# Minibinder substitutions against a bacterial SCP orthologue domain-containing protein

The target is a bacterial SCP orthologue domain-containing protein.

Target sequence: MSKDLDIKLQVKLVLDLIKSISPGKSVELRVPPYGAIQCVAGSNHRRGTPPNTVEMSGQTLIRLINEPSLWISLCESGEVRASGLLSDLSNVFAQAEVKYRA

Starting minibinder: GLNVTATFTSDDEEILEELLENDLSYDVSEMDGEYTLFVRVYDPYDDDYELSWVSLEVDGNEASGSLDIEVYVEDEGEYIDIDIDVVVTKQ

Backbone model:
Amino acid sequence: MSKDLDIKLQVKLVLDLIKSISPGKSVELRVPPYGAIQCVAGSNHRRGTPPNTVEMSGQTLIRLINEPSLWISLCESGEVRASGLLSDLSNVFAQAEVKYRA
Amino acid sequence: GLNVTATFTSDDEEILEELLENDLSYDVSEMDGEYTLFVRVYDPYDDDYELSWVSLEVDGNEASGSLDIEVYVEDEGEYIDIDIDVVVTKQ
Repeated sequence: MSKDLDIKLQVKLVLDLIKSISPGKSVELRVPPYGAIQCVAGSNHRRGTPPNTVEMSGQTLIRLINEPSLWISLCESGEVRASGLLSDLSNVFAQAEVKYRA
Repeated sequence: GLNVTATFTSDDEEILEELLENDLSYDVSEMDGEYTLFVRVYDPYDDDYELSWVSLEVDGNEASGSLDIEVYVEDEGEYIDIDIDVVVTKQ
């Protein structure tokens, strides 16, 4: 099994989990090139650049779901690129980790 | 995102023209040497947007890809799928 296929499937699993835990359309979470979702309850964005975005690599996503406490340091290093008032997903990842490990 | 210019084309030229006026936005992300185009299309039925993405194939100063997008067509009162092609160039 190729490494790209394995990462793609892992990213899909994690993104589906996050979407189920925190459904909504207020934050755009992107993991290029593997996938993207909208999540977190709040006001809907309609046109143009979304006000709340979070972007990271697949490798960073996997690190984060396994250790959500890394959120702040990953944002500081630029490995997580979070922008907007609702873009702090640290609590969402902490909740997701519980189900991810179950 | 990157400073880029995108040129979109489609066999559904009239629908694409309407989208490009106000209902389509995009950006390109670079991650680990790979480029991904994210496309957002306003959905007037749900009053939100649909998000799509595609990995771009780089050729010199250009990158290209194609994707299917779902568009609510008010005149028809229904969703249709259109194929769009894109060429992206750095500014």

All structures and binding outcomes here are computed predictions, not measurements.

## Design 1

S29L+E30W+L51F is predicted to diminish binding relative to the starting design. On binder strand 4, Phe51 extends leucine's contact with target Glu28 to Ala36, Ile37 and Gln38. On strand 2, Trp30 finds no stable partner, and Leu29 cannot make serine's hydrogen bond to target Glu55, a loss that may outweigh the added packing.

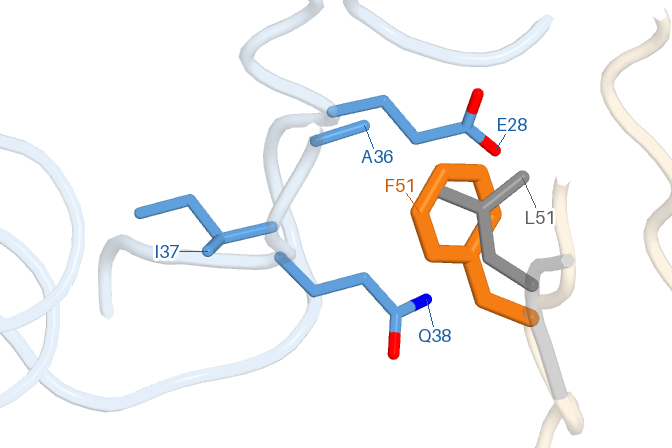
L51F, with the old side chain in gray, the new in orange, and target Glu28, Ala36, Ile37 and Gln38 in blue. Throughout, dashed lines are the polar contacts of just the one model drawn; the description keeps to bonds found in a majority of the models.

## Design 2

With S29M+R40Y+D47Q, predicted binding is much weaker than at the start. The binder gives up the salt bridges from Arg40 to target Glu28 and from Asp47 to target Arg46, along with Ser29's hydrogen bond. Tyr40, on strand 3, hydrogen-bonds to target Glu28 and Arg30, but neutral contacts may be poor replacements for charge pairs.

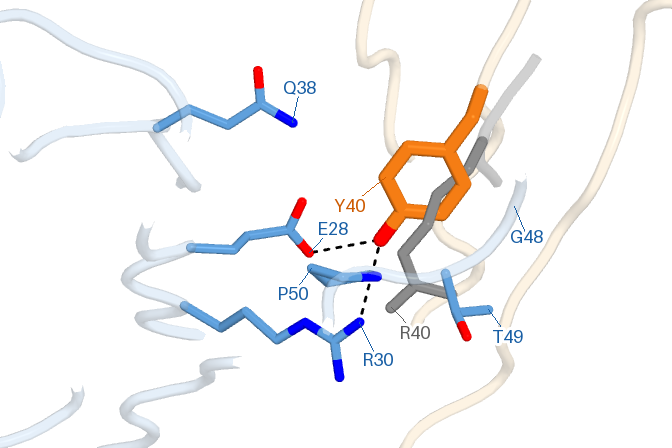
R40Y beside target Glu28, Arg30, Thr49 and Pro50.

## Design 3

N22D+M31F+V71I leaves predicted binding about the same, so the starting design stays. Binder Phe31 trades methionine's contact with target Pro32 for Arg81 while keeping Glu55, Met56 and Ser57. In a binder loop, Asp22 gains a backbone hydrogen bond to target Arg47, and Ile71 lies outside the interface.

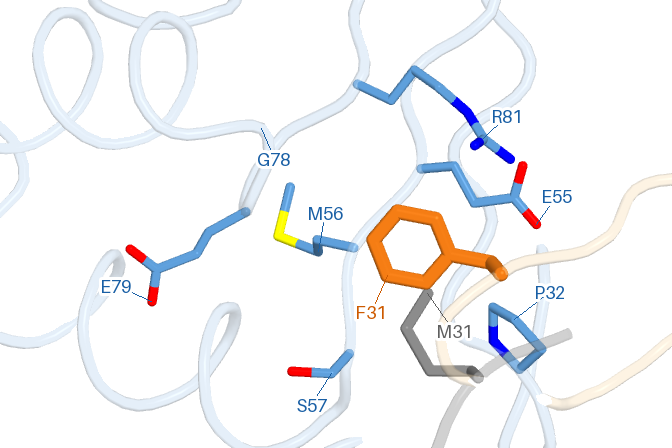
M31F among target Pro32, Glu55, Met56, Ser57 and Arg81.

## Design 4

N22W+D27W+W53M is predicted to destabilize the complex greatly. The binder cannot be placed reliably, so its new contacts are unknown. Plausible causes are the removal of Asp27, which pairs with target Arg30 in the starting design, and of Trp53, whose broad ring covers target Gly35 and Ala36.

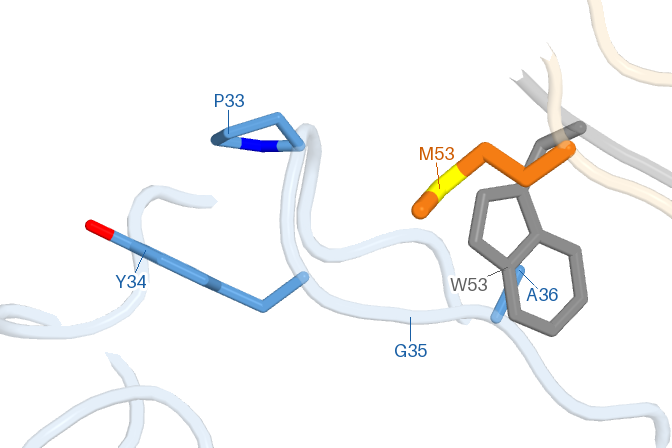
W53M with target Pro33, Tyr34, Gly35 and Ala36.

## Design 5

N22D+E34Y+Y49I is predicted to boost binding and becomes the best design so far. On strand 3, binder Tyr34 rests against target Pro33, which glutamate only grazes, and aromatic rings generally suit proline. Ile49 loses tyrosine's hydrogen bond to target Glu28 but keeps the His45 contact and gains a backbone hydrogen bond to Gln38. Binder Glu50 now pairs with target Lys25, while Asp22 stays peripheral. No single substitution can be credited.

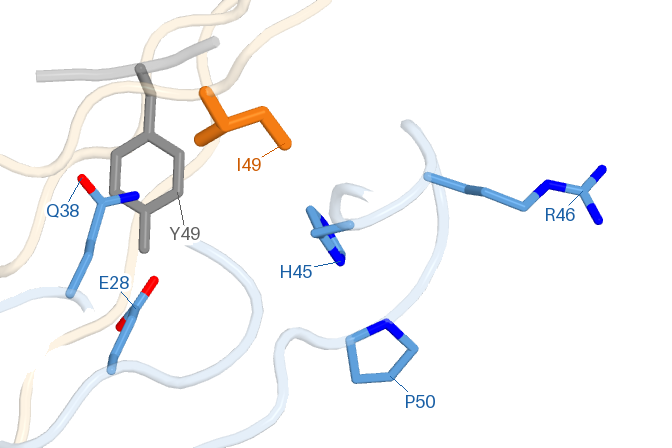
Y49I near target Glu28, Gln38, His45 and Arg46.

## Design 6

Predicted binding is far weaker after M31K+F38E+W53A is applied to Design 5, and no reliable arrangement of the complex emerges. Beforehand, binder Met31 lies against target Pro32 and Met56, Phe38 against target Arg30, and Trp53 across target Tyr34 to Ala36. Charging the first two and truncating the third probably strips away much of the nonpolar interface.

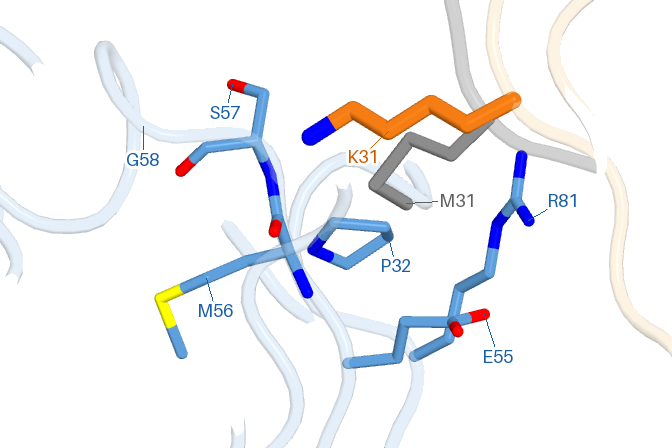
M31K, overlaid on the earlier design's pose, with target Pro32, Glu55, Met56, Ser57 and Arg81.

## Design 7

F38Y+S52N+S55A is predicted to stabilize the complex relative to Design 5, and all three substitutions carry forward. On strand 3, Tyr38 keeps phenylalanine's contact with target Arg30 and adds Ala36, which binder Leu51 now also reaches. Neither Asn52 nor Ala55 engages the target consistently, so Tyr38 is the most visible candidate, although indirect effects remain possible.

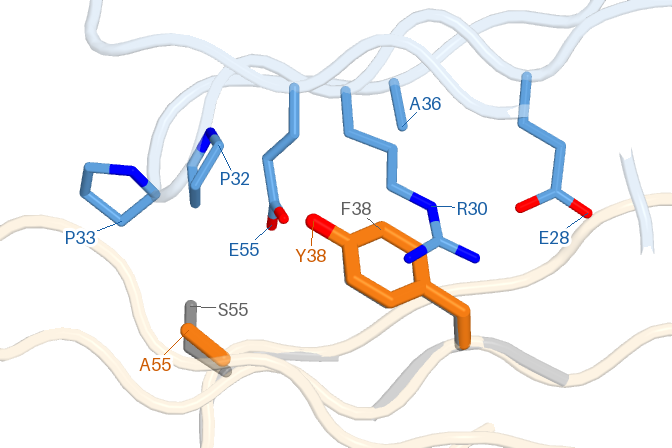
F38Y and S55A with target Arg30, Pro32, Pro33 and Ala36.

## Design 8

R40Y+L67I+D68E gives weaker predicted binding than Design 7, the best design so far. Binder positions 67 and 68 sit on strand 6, off the interface. Tyr40 again replaces the salt bridge to target Glu28 with hydrogen bonds to Glu28 and Arg30, and shifts from Pro51 toward Thr49 and Pro50. Its large neutral ring may fit this polar site less well.

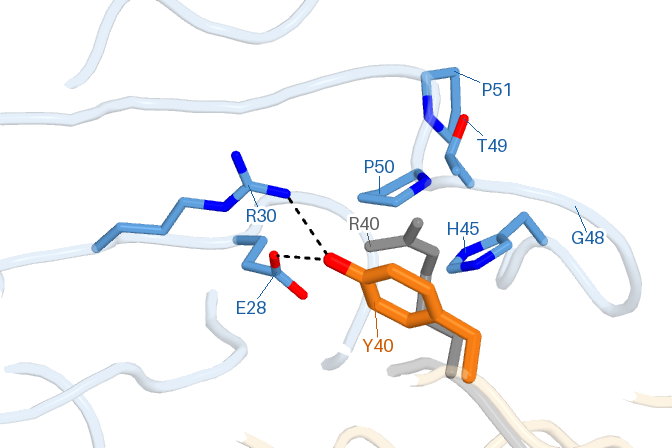
R40Y among target Glu28, Arg30, Thr49, Pro50 and Pro51.

## Design 9

Y26W+D32E+R40Y is predicted to diminish binding. Binder Trp26 and Glu32 only brush target Thr49 and Ser57, respectively, and Tyr40 repeats its exchange of a salt bridge for hydrogen bonds. R40Y has now fared poorly with three different sets of companions, which implicates it without isolating it.

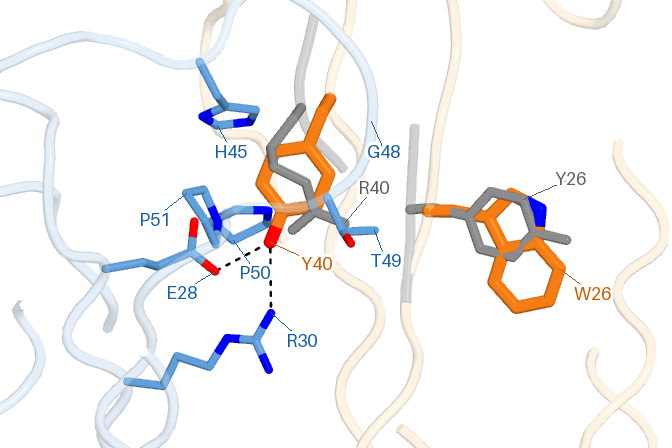
R40Y and Y26W with target Glu28, Arg30, Gly48, Thr49 and Pro50.

## Design 10

For D27Q+Y42H+W53I, predicted binding is much weaker. Binder Gln27 holds target Arg30 through a hydrogen bond in place of a salt bridge, and His42 loses tyrosine's contact with target Arg47. Ile53 reaches only target Gly35, whereas tryptophan spans Pro33 to Ala36. A compact, branched side chain seems unable to cover that stretch.

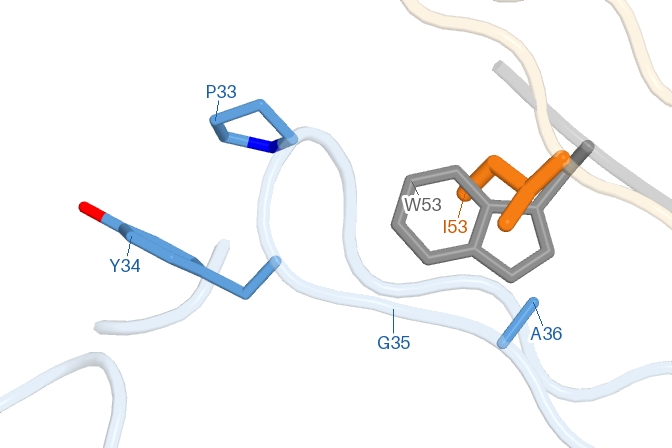
W53I against target Pro33, Tyr34, Gly35 and Ala36.

## Design 11

D32E+L37I+D68E makes essentially no difference to predicted binding and is not kept. The longer Glu32 reaches from a binder loop to target Ser57, while binder Leu51 slips off target Ala36. Ile37 and Glu68 make no lasting contact with the target, consistent with these conservative changes being tolerated.

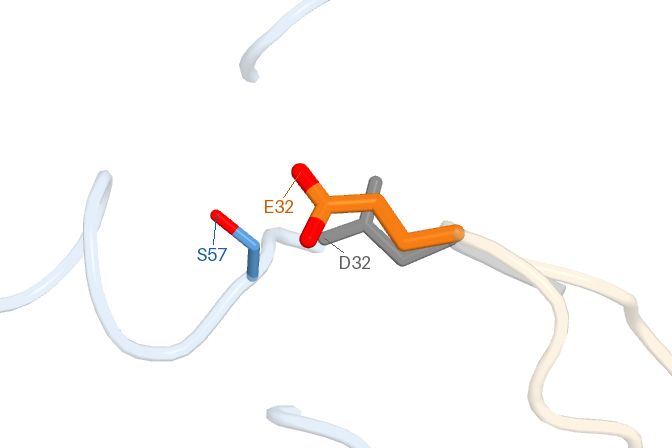
D32E next to target Ser57.

## Design 12

D32L+Y34R+D48E is predicted to destabilize the complex. On strand 4, Glu48 keeps aspartate's charge yet loses its salt bridge to target Lys25, suggesting that side-chain length matters here. Binder Arg34 still meets target Pro33, though without an aromatic face, and Leu32 remains at the margin.

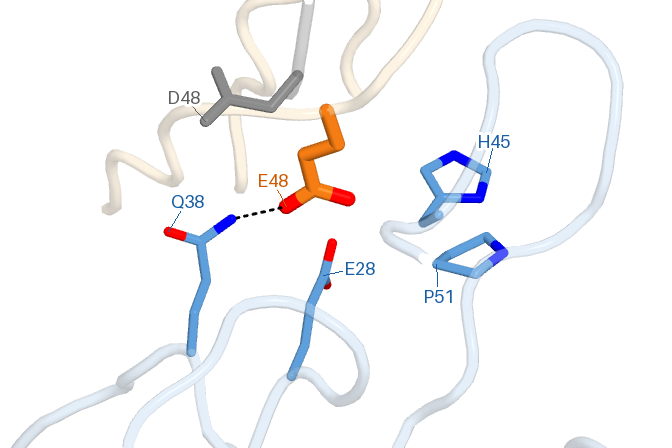
D48E, with the old binder overlaid on the new pose, and target Glu28, Gln38, His45 and Pro51.

## Design 13

D23Q+D27W+D48W is predicted to diminish binding sharply. The three binder aspartates form salt bridges with target Arg47, Arg30 and Lys25, respectively, and all are lost. The tryptophans still lie against Arg30 and Lys25, but bulk apparently cannot replace negative charge opposite these basic residues.

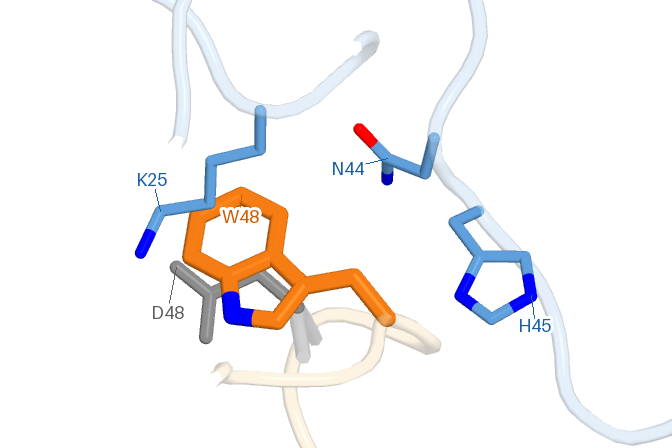
D48W beside target Lys25, Asn44 and His45.

## Design 14

Predicted binding holds roughly steady with E30Q+D32N+R40H, and Design 7 stays. Binder Gln30 preserves the backbone hydrogen bond to target Arg81, and Asn32 remains marginal. His40 hydrogen-bonds to target Glu28 and contacts His45 and Pro51, so arginine's salt bridge appears dispensable. Histidine may compensate by easing repulsion from target Arg30 while, unlike tyrosine, staying against Pro51.

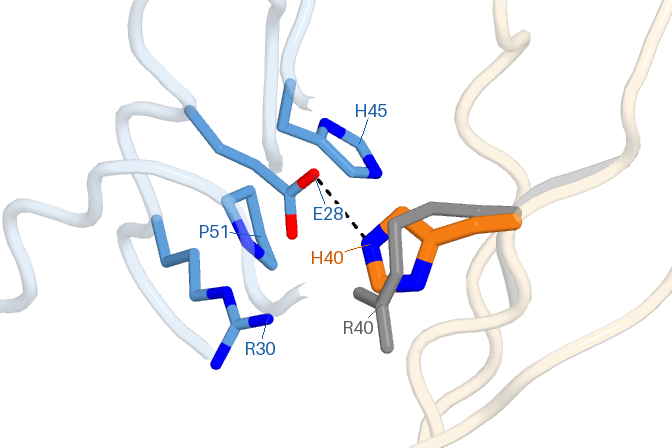
R40H among target Glu28, Arg30, His45 and Pro51.

## Design 15

D27L+S29N+R40L makes predicted binding far weaker. The binder's salt bridges to target Arg30 and Glu28 disappear, as does its hydrogen bond to Glu55. All three new side chains merely skim the surface, and the leucines presumably leave the target's charged groups without suitable partners.

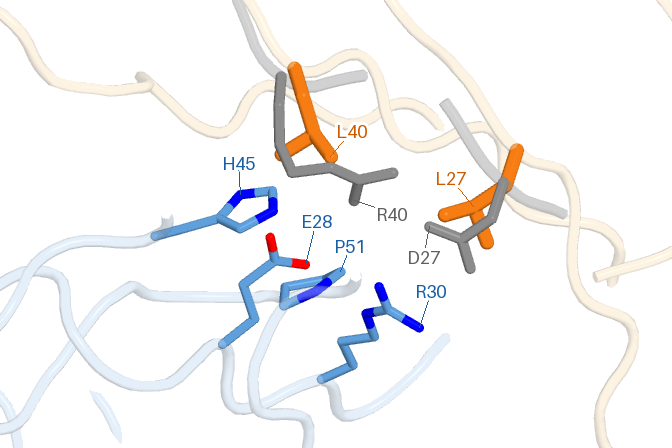
R40L and D27L with target Glu28, Arg30, His45 and Pro51.

## Design 16

S29F+Y42F+D47P is predicted to destabilize the complex severely. Binder Phe42 contacts target His45 to Arg47, and Pro47 gains a backbone hydrogen bond to target Asn44. However, Phe29 crowds against target Glu55 without serine's hydrogen bond, and binder Glu30 loses its backbone bond to target Arg81. Bulk may displace strand 2, and proline may strain strand 4.

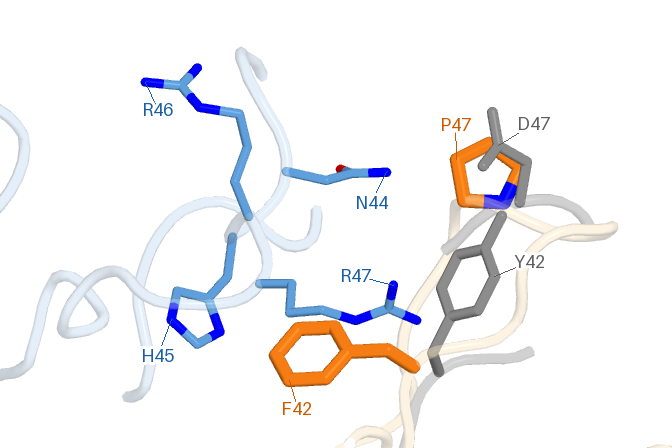
Y42F and D47P along target Asn44, His45, Arg46 and Arg47.

## Design 17

With D22N+Y38F+I49Y, which restores three starting residues, predicted binding is weaker. Tyr49 matches isoleucine's contacts, Phe38 adds target Pro32, and Asn22 gains a backbone hydrogen bond to target Arg47. Elsewhere, binder Tyr42 and Leu51 lose target Arg47 and Ala36, respectively. These mixed changes do not clearly explain the result.

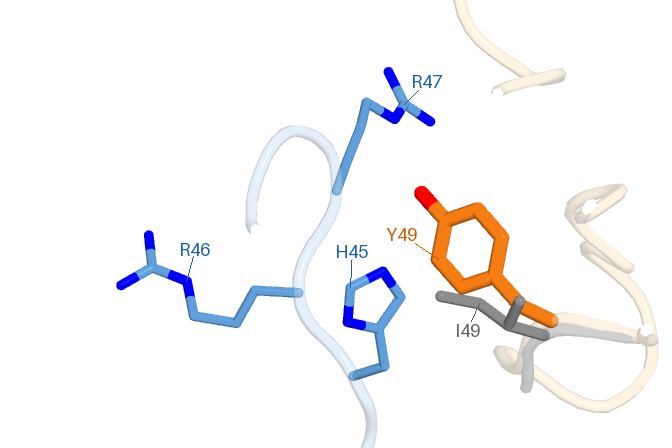
I49Y beside target His45, Arg46 and Arg47.

## Design 18

Y38F+Y42A+W53Y is predicted to diminish binding greatly. Binder Phe38 loses target Ala36, and Ala42 no longer reaches target Arg47. Tyr53 covers target Gly35 and Ala36 but not Pro33 or Tyr34. The combined loss of aromatic surface is a likely cause.

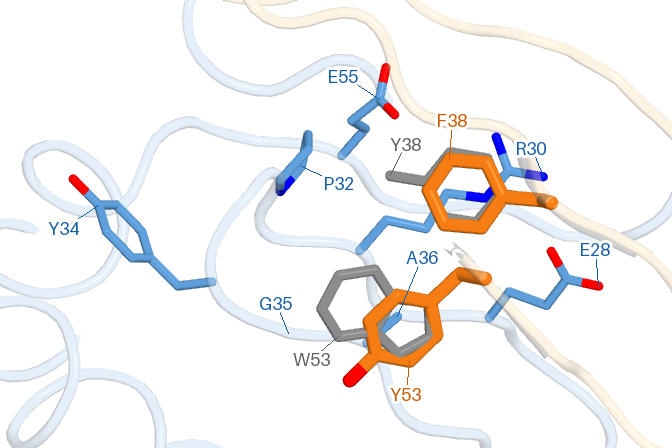
W53Y and Y38F with target Arg30, Pro32, Tyr34, Gly35 and Ala36.

## Design 19

Predicted binding is much weaker with Y34E+L51G+A55V. Gly51 gives up leucine's packing against target Glu28 and Ala36 to Gln38, and the binder shifts position. Binder Val55 reaches target Pro33 as Glu34 largely leaves it. Glycine may both open a gap in the interface and loosen strand 4.

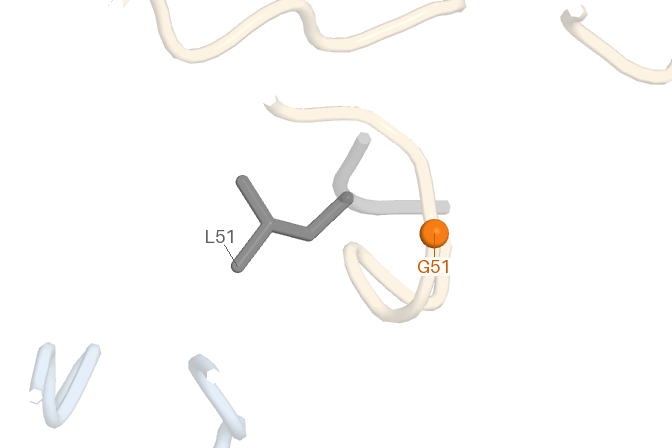
L51G, with the old binder overlaid on the new pose.

## The best design and what the target favors

Design 7 is the best overall. It carries N22D+E34Y+F38Y+Y49I+S52N+S55A, its interface is modelled with confidence, and its predicted binding is much stronger than at the start.

Final sequence: GLNVTATFTSDDEEILEELLEDDLSYDVSEMDGYYTLYVRVYDPYDDDIELNWVALEVDGNEASGSLDIEVYVEDEGEYIDIDIDVVVTKQ

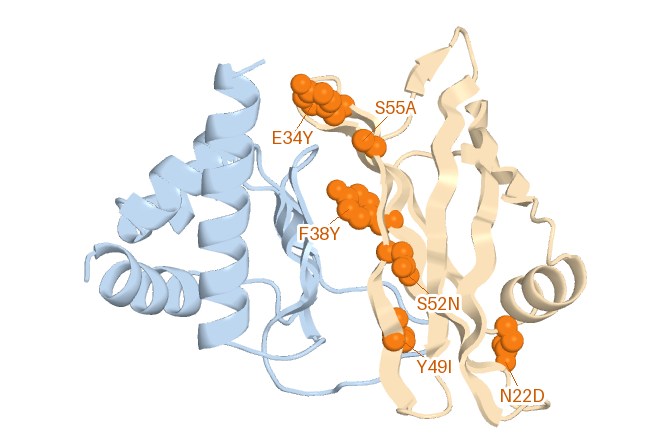
The final complex, with the target in pale blue, the binder in pale orange and the substituted side chains as orange spheres.

The predictions favor a binder sheet that covers target Pro32 to Gln38 with aromatic and nonpolar side chains: a broad Trp53, Leu51 beside it, and tyrosines at 34 and 38. At the flanks, they favor methionine or phenylalanine at binder position 31, and Tyr42 and Ile49 against the target's His45 to Arg47 loop.

They also favor closely matched polar partners. Binder Asp23 and Asp27 pair with target Arg47 and Arg30, binder Asp48 and Glu50 with target Lys25, and the small Ser29 with target Glu55. Arginine or histidine at binder position 40 suits target Glu28.

The predictions disfavor shrinking binder Trp53, Leu51 or Tyr42, charging the nonpolar patch, neutralizing the paired aspartates, enlarging Ser29, and placing tyrosine or leucine at 40. Because the substitutions always come in groups, each single-position preference remains an inference.